Engineer: Which surface of the target does this nanobody cover?

Analyst: A patch of helix, strand and loop residues on steroid Delta-isomerase from Sphingomonadales.

Engineer: The target sequence is: MLTPEYMKQIVDQYLAAINDGDMQAVMTIYADDAAVEDPAGTEPKRGDDILQFYTNAFAGGAKVELTGPVRISEKAAAFPFRAEINQQGGQVLVVEVIDIFEFDADGKVNKMTAHFGPANVTVKGA

The starting nanobody is: ELQLVESGGGLVQAGGSLTVSCAASGSLDLIIALGWSRQAPGKERELVAEISFNGGTYYADTVKGRFTISRDNAKNTLYLQMNSLKPEDTAMYYCAAERLTFFDQGDYDYWGQGTQVTVSG

Computed backbone of the complex, before any changes:
């Protein structure tokens, strides 16, 4: 079940859902007990908090795209991407991130860590 | 909790120079930008200059070429060097910090109490 092709498809599905503004589609990727650290090292988001985070963060719409190949191990995918996230007031938040998906035996993501910090963030003017 | 304390304000003659400083204490976790805003009596507060932790800078048109924002990471201190000062630069100058929130970005979340700059003549 966990093939490199399947894990790549989940990454593509995730990014497409964000580009479509479809946060319910984002949630289908996660296990019920998934933990999301965004950024990595912060308090994990779980359950409805994950949906609320994506809904709030992307309320103004976003454009996300891979900036390099998806790296795949036996149970994980790590992928670099760039996000342009529209904010209230017309500003755009530009983030360069590496996400890591860790998959469970059912093919759901049970842990996600988004690796970036202030040095990877640009706020473009309104 | 992050605290911001400004210093270095004062009285200066038109054409003169002044540096104001902002000391940051507490955690800078997830702070993505630091800035200077000013408010003259009877006017709205306006953003004067901003520096992002990735090194980008912004200046209001009214101060471009005269003011320089900088930071000293080792001292957690933000500076505003103000040259060729004009009477219209007279204001209370506030240091502020923007926290990464993923929504409602662009609003400063932490503010100092301000330092007065008065330009005479």
């Amino acid at each position: 079940m966990l093939t490199p092709e399947y894990m790549k498809q989940i990454v593509d599905q995730y990014l497409a859902a964000i580009n479509d503004g479809d946060m319910q589609a984002v949630m289908t990727i996660y296990a019920d007990d998934a933990a999301v650290e965004d950024p990595a090292g912060t308090e994990p988001k779980r359950g409805d908090d994950i949906l609320q985070f994506y809904t709030n963060a992307f309320a103004g719409g976003a454009k996300v795209e891979l900036t390099g190949p998806v790296r795949i191990s036996e149970k994980a995918a790590a992928f670099p991407f760039r996000a342009e996230i529209n904010q209230q007031g017309g500003q755009v938040l530009v983030v360069e991130v590496i996400d890591i998906f860790e998959f469970d035996a059912d093919g759901k993501v049970n842990k996600m860590t988004a690796h970036f910090g202030p040095a990877n963030v640009t706020v473009k003017g309104a | 909790e992050l605290q911001l304390v400004e210093s270095g304000g004062g009285l200066v003659q038109a054409g003169g120079s002044l540096t104001v400083s902002c000391a940051a204490s507490g955690s800078l976790d997830l702070i993505i930008a630091l800035g200077w805003s000013r408010q003259a009596p009877g006017k709205e507060r306006e953003l004067v200059a901003e520096i992002s932790f990735n090194g980008g800078t912004y200046y209001a048109d009214t101060v471009k070429g005269r003011f320089t924002i900088s930071r000293d990471n080792a001292k957690n201190t933000l500076y505003l060097q103000m040259n060729s000062l004009k009477p219209e630069d007279t204001a209370m100058y506030y240091c502020a910090a923007e926290r990464l929130t993923f929504f409602d970005q662009g609003d400063y979340d932490y503010w100092g109490q301000g330092t007065q700059v008065t330009v005479s003549g």

Analyst: Numbering runs sequentially along each chain, with no antibody scheme. Every structure and outcome here is a computed prediction, with no laboratory measurement behind it. Each candidate is built on and compared with the template, the best design so far.

Engineer: Characterise the binding outcome of I32L, F103Y and Q105V.

Analyst: Impaired binding is predicted, so the template stays. Originally, binder I32 rests on target P118 and V121, binder F103 on target N56, and binder Q105 on target Q87 and L93. The candidate cannot be placed reliably, leaving no new contacts to explain the decline.

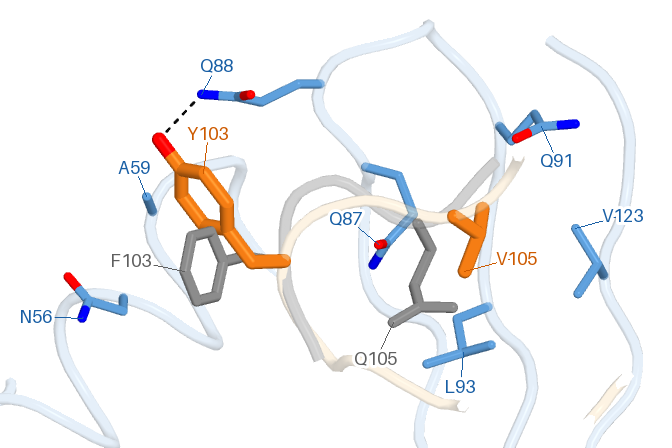
Q105V and F103Y near target N56, Q87 and L93, with old side chains gray, new ones orange and target residues blue. Here and below, any dashes link polar atoms that lie close in one sampled model; a bond that most other predictions lack is treated as absent in the text.

Engineer: Do F102G, F103Y and Q105I make the binder stickier?

Analyst: Yes, far stickier in the prediction, and this becomes the template. Binder F102 lay against target F53, A57, L93 and F116. With glycine there, in a shifted pose, binder Y103 nestles among target F53, A57, F58, I85, V95 and F116, hydrogen-bonding to target D38 and, through its backbone, Q87. Binder I105 keeps glutamine's contacts and adds target V123. Removing one CDR3 ring plausibly admits its neighbour to a greasy pocket with a polar partner, though no replacement is isolated.

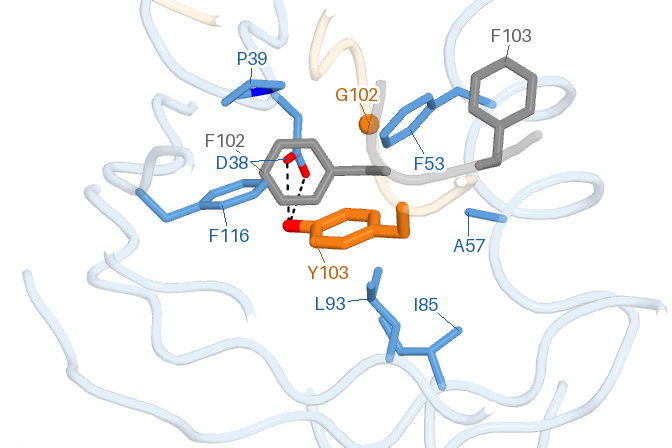
F103Y and F102G near target D38, F53 and F116, with the old binder laid onto the new pose.

Engineer: Is it a weaker binder with I32L, F53T and D104A?

Analyst: Yes, it is predicted to be far weaker. Binder L32 still meets target P118 and V121, and binder position 104 still grazes target Q87. Binder T53 keeps target P118 but loses A119, while binder L100 trades target G117, P118 and V121 for L93. Thinner coverage around that target loop may be responsible.

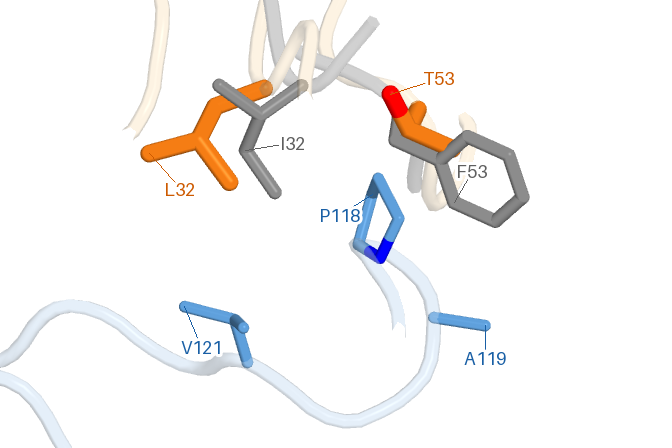
I32L and F53T beside target P118, A119 and V121.

Engineer: What is the binding outcome of L100Q?

Analyst: Greatly impaired, by prediction. Binder L100, in CDR3, lies along target F116, G117, P118 and V121; with glutamine, no dependable pose emerges. A polar amide probably suits this nonpolar surface poorly.

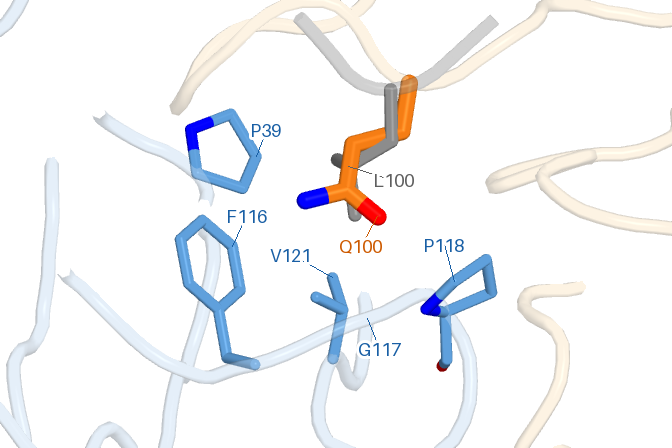
L100Q beside target F116, G117, P118 and V121.

Engineer: Do I31W, R99S and T101I make it stickier?

Analyst: No, it is modelled as much less sticky. All three original residues only skim the target. Binder W31 remains marginal, S99 has no lasting contact, and I101 settles against target T42. Meanwhile binder I32 loses target P118 and V121, which may outweigh that gain.

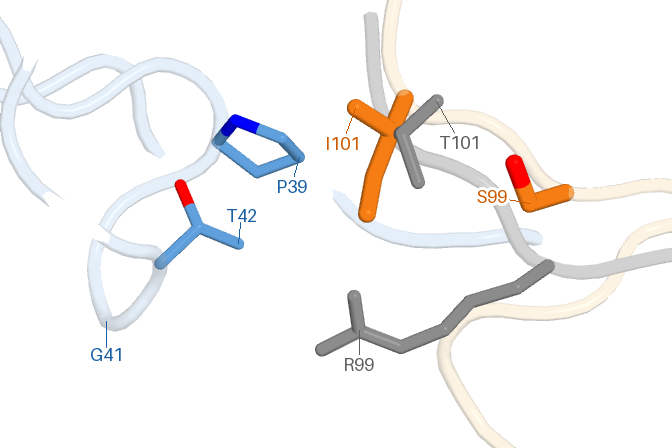
T101I and R99S near target P39, G41 and T42.

Engineer: Do I31D, T101Y and Y103M weaken binding?

Analyst: Yes, much weaker binding is expected, and no trustworthy pose remains. Binder I31 and T101 were peripheral, whereas Y103 filled the pocket. Methionine lacks both its ring and its hydroxyl, making that replacement the likeliest cause, although the others may contribute.

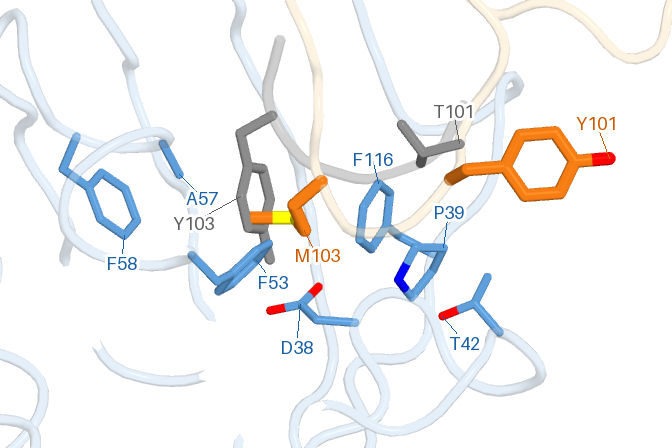
Y103M and T101Y near target D38, T42, F53 and F116.

Engineer: Characterise the outcome of the binder replacement F53L.

Analyst: Predicted binding is greatly impaired. This CDR2 phenylalanine covers target P118 and A119, while leucine reaches only P118. Aromatic rings stack well against proline, so the flat shape may matter beyond hydrophobicity alone.

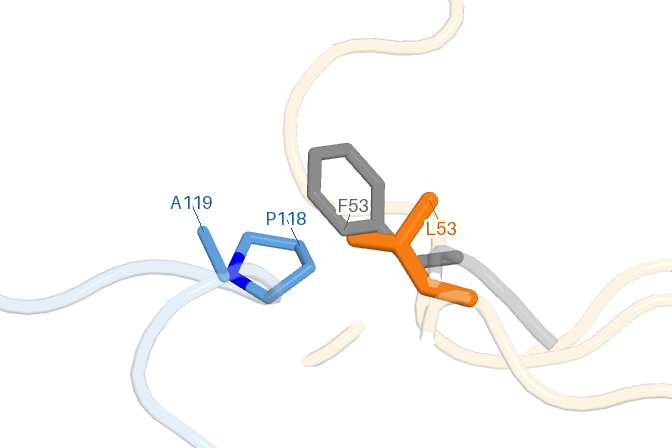
F53L beside target P118 and A119.

Engineer: Is it stickier with S52L, G56D and D104K?

Analyst: Yes, stickier as computed, and all three enter the template. Binder L52 reaches target V123, a nonpolar contact that serine lacked. Binder D56, like the glycine before it, has no stable partner. Binder K104 brushes target N56, A57, Q87 and L93, where aspartate brushed only Q87. The credit cannot be divided among them.

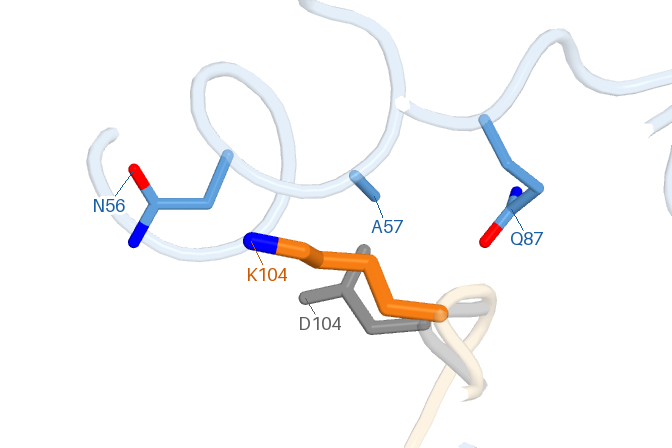
D104K near target N56, A57 and Q87.

Engineer: Does I105N make it a weaker binder?

Analyst: Yes, far weaker in the prediction. Binder I105 sits against target L93 and V123, with a backbone hydrogen bond to target Q87. Asparagine holds none of these. The pose moves, and binder Y103 loses its own bond to target Q87 and its packing against D38 and V95. Isoleucine seems to help seat CDR3.

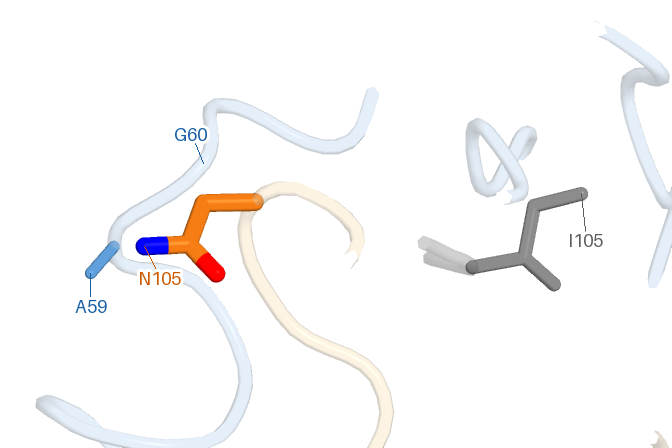
I105N near target A59 and G60, with the old binder laid onto the new pose.

Engineer: How does binding fare with I105L?

Analyst: Essentially unchanged, by prediction, so the template keeps isoleucine. Leucine preserves the backbone bond to target Q87 and the packing against L93. It gives up target V123, suggesting that this contact is dispensable.

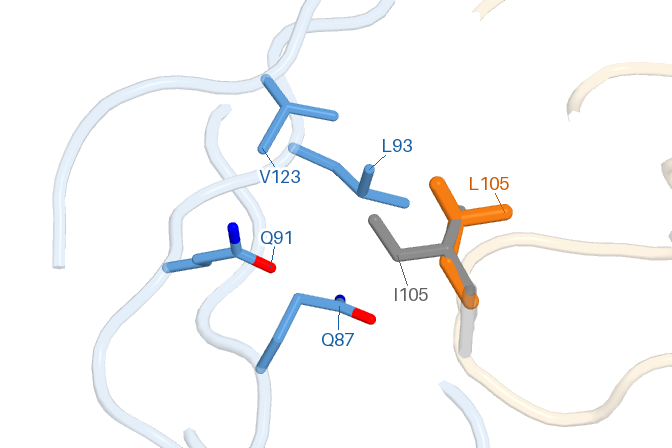
I105L beside target Q87, L93 and V123.

Engineer: Do R99L, Y103I and K104L make it stickier?

Analyst: No, it is expected to be far less sticky. In a shifted pose, binder I103 merely grazes target F53 and A57, without tyrosine's hydrogen bonds, and binder I105 loses target Q87 and L93. The light contacts of binder positions 99 and 104 dwindle too. Losing the tyrosine is again the leading suspect, though it is not isolated.

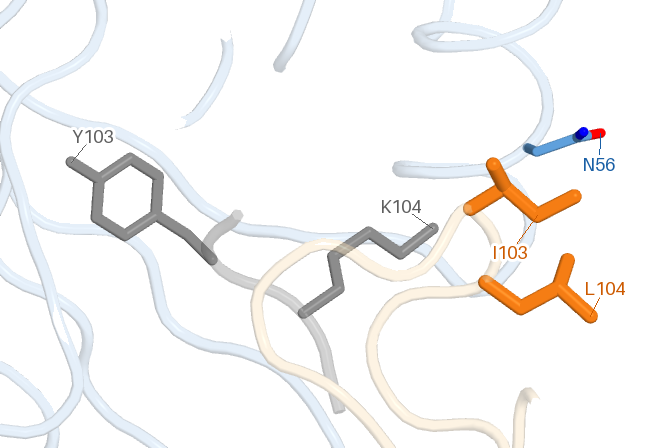
Y103I and K104L with target N56, the old binder laid onto the new pose.

Engineer: Is binding weaker with F53Y, E98M and I105Q?

Analyst: Yes, computed binding is much weaker. Binder Y53 retains target P118 and A119, and binder position 98 has no steady contact either way. Binder Q105 keeps target Q87 and L93 but loses V123, as the tolerated leucine did, and binder L100 loses target V121. These small differences do not readily explain so large a drop.

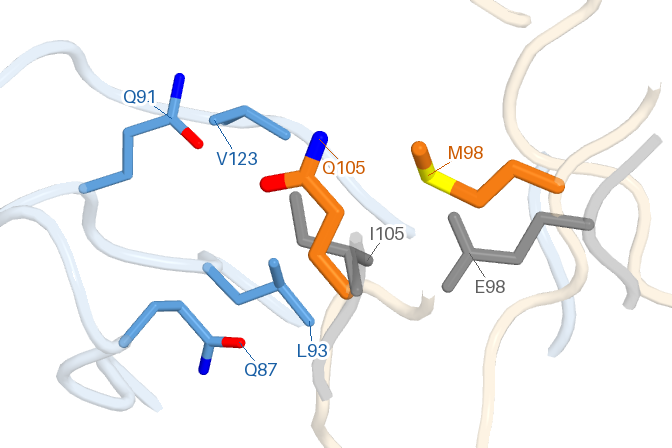
I105Q and E98M with target Q87, L93 and V123.

Engineer: Characterise the binding outcome of L100D.

Analyst: Severely impaired binding is predicted. Aspartate leaves target F116, G117, P118 and V121 for T42, and binder L52 loses target V123. Burying a charge is costly, and together with L100Q this suggests that the position needs a nonpolar side chain.

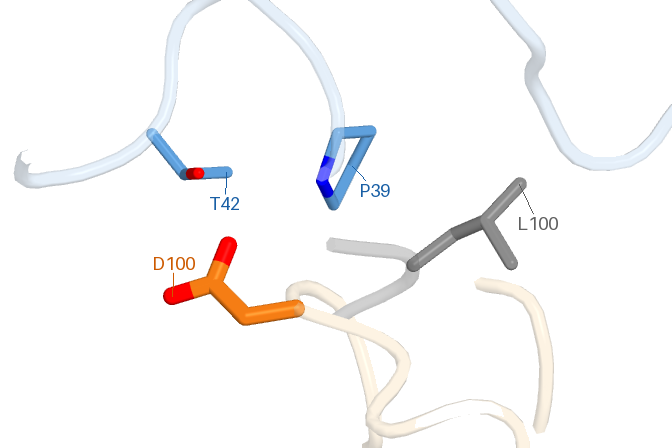
L100D near target P39 and T42, with the old binder laid onto the new pose.

Engineer: Does N54A make the binder stickier?

Analyst: Yes, it is modelled as stickier and becomes the template. Binder N54 only skimmed target V121 and T122; alanine also skims P118 and A119. Nearby, binder D56 now presses against target T122 and V123 and hydrogen-bonds to the V123 backbone, although binder L52 loses its packing on target V123, and binder L100 on target V121. The smaller side chain may let CDR2 settle against that strand.

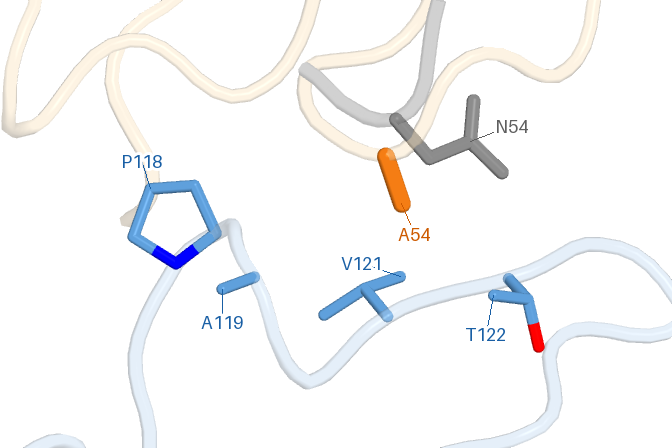
N54A beside target P118, A119, V121 and T122.

Engineer: Do D29L, I32L and L52W make it weaker?

Analyst: Yes, far weaker by prediction. Binder positions 29 and 32 keep their contacts. Binder W52 leans on target V123, which leucine only grazed, while binder D56 loses its packing and hydrogen bond there. The bulky ring may displace the aspartate. However, every candidate containing I32L fares worse, always alongside other replacements, so it too remains suspect.

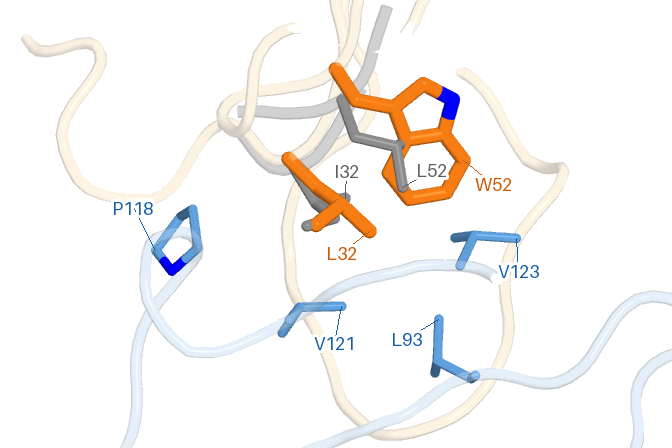
I32L and L52W near target P118, V121 and V123.

Engineer: Which design is best overall?

Analyst: The template carrying S52L, N54A, G56D, F102G, F103Y, D104K and Q105I. Its interface is confidently modelled, and its predicted binding is far better than the starting design's.

Its sequence is: ELQLVESGGGLVQAGGSLTVSCAASGSLDLIIALGWSRQAPGKERELVAEILFAGDTYYADTVKGRFTISRDNAKNTLYLQMNSLKPEDTAMYYCAAERLTGYKIGDYDYWGQGTQVTVSG

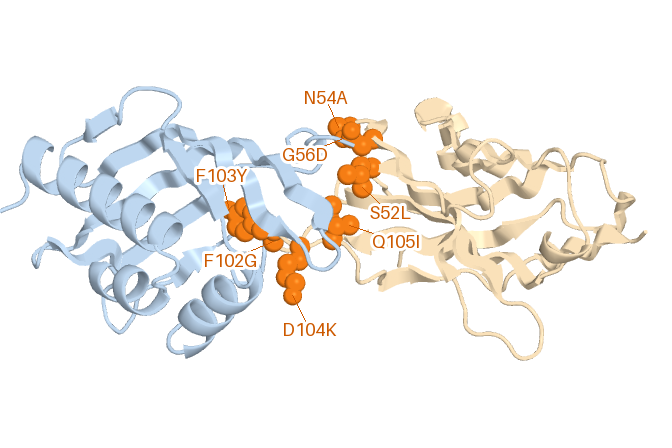
The final complex, with the target pale blue, the binder pale orange and side chains that differ from the start as orange spheres.

Engineer: What does this target want from a binder?

Analyst: The predictions favor tyrosine at binder position 103, filling the hydrophobic pocket and bonding to target D38, with glycine beside it at 102. Around target P118, they favor nonpolar cover from binder I32, L100 and an aromatic F53. Binder position 105 does best with isoleucine or leucine against target L93, its backbone bonded to target Q87. At the edges, a small binder A54 accompanies binder D56 bonding to the target V123 backbone, and binder K104 rests on target N56 and A57.

They disfavor polar or charged residues at binder position 100, asparagine at 105 and leucine at 53. Less certainly, because those replacements come in groups, they also argue against removing binder Y103 or putting tryptophan at 52.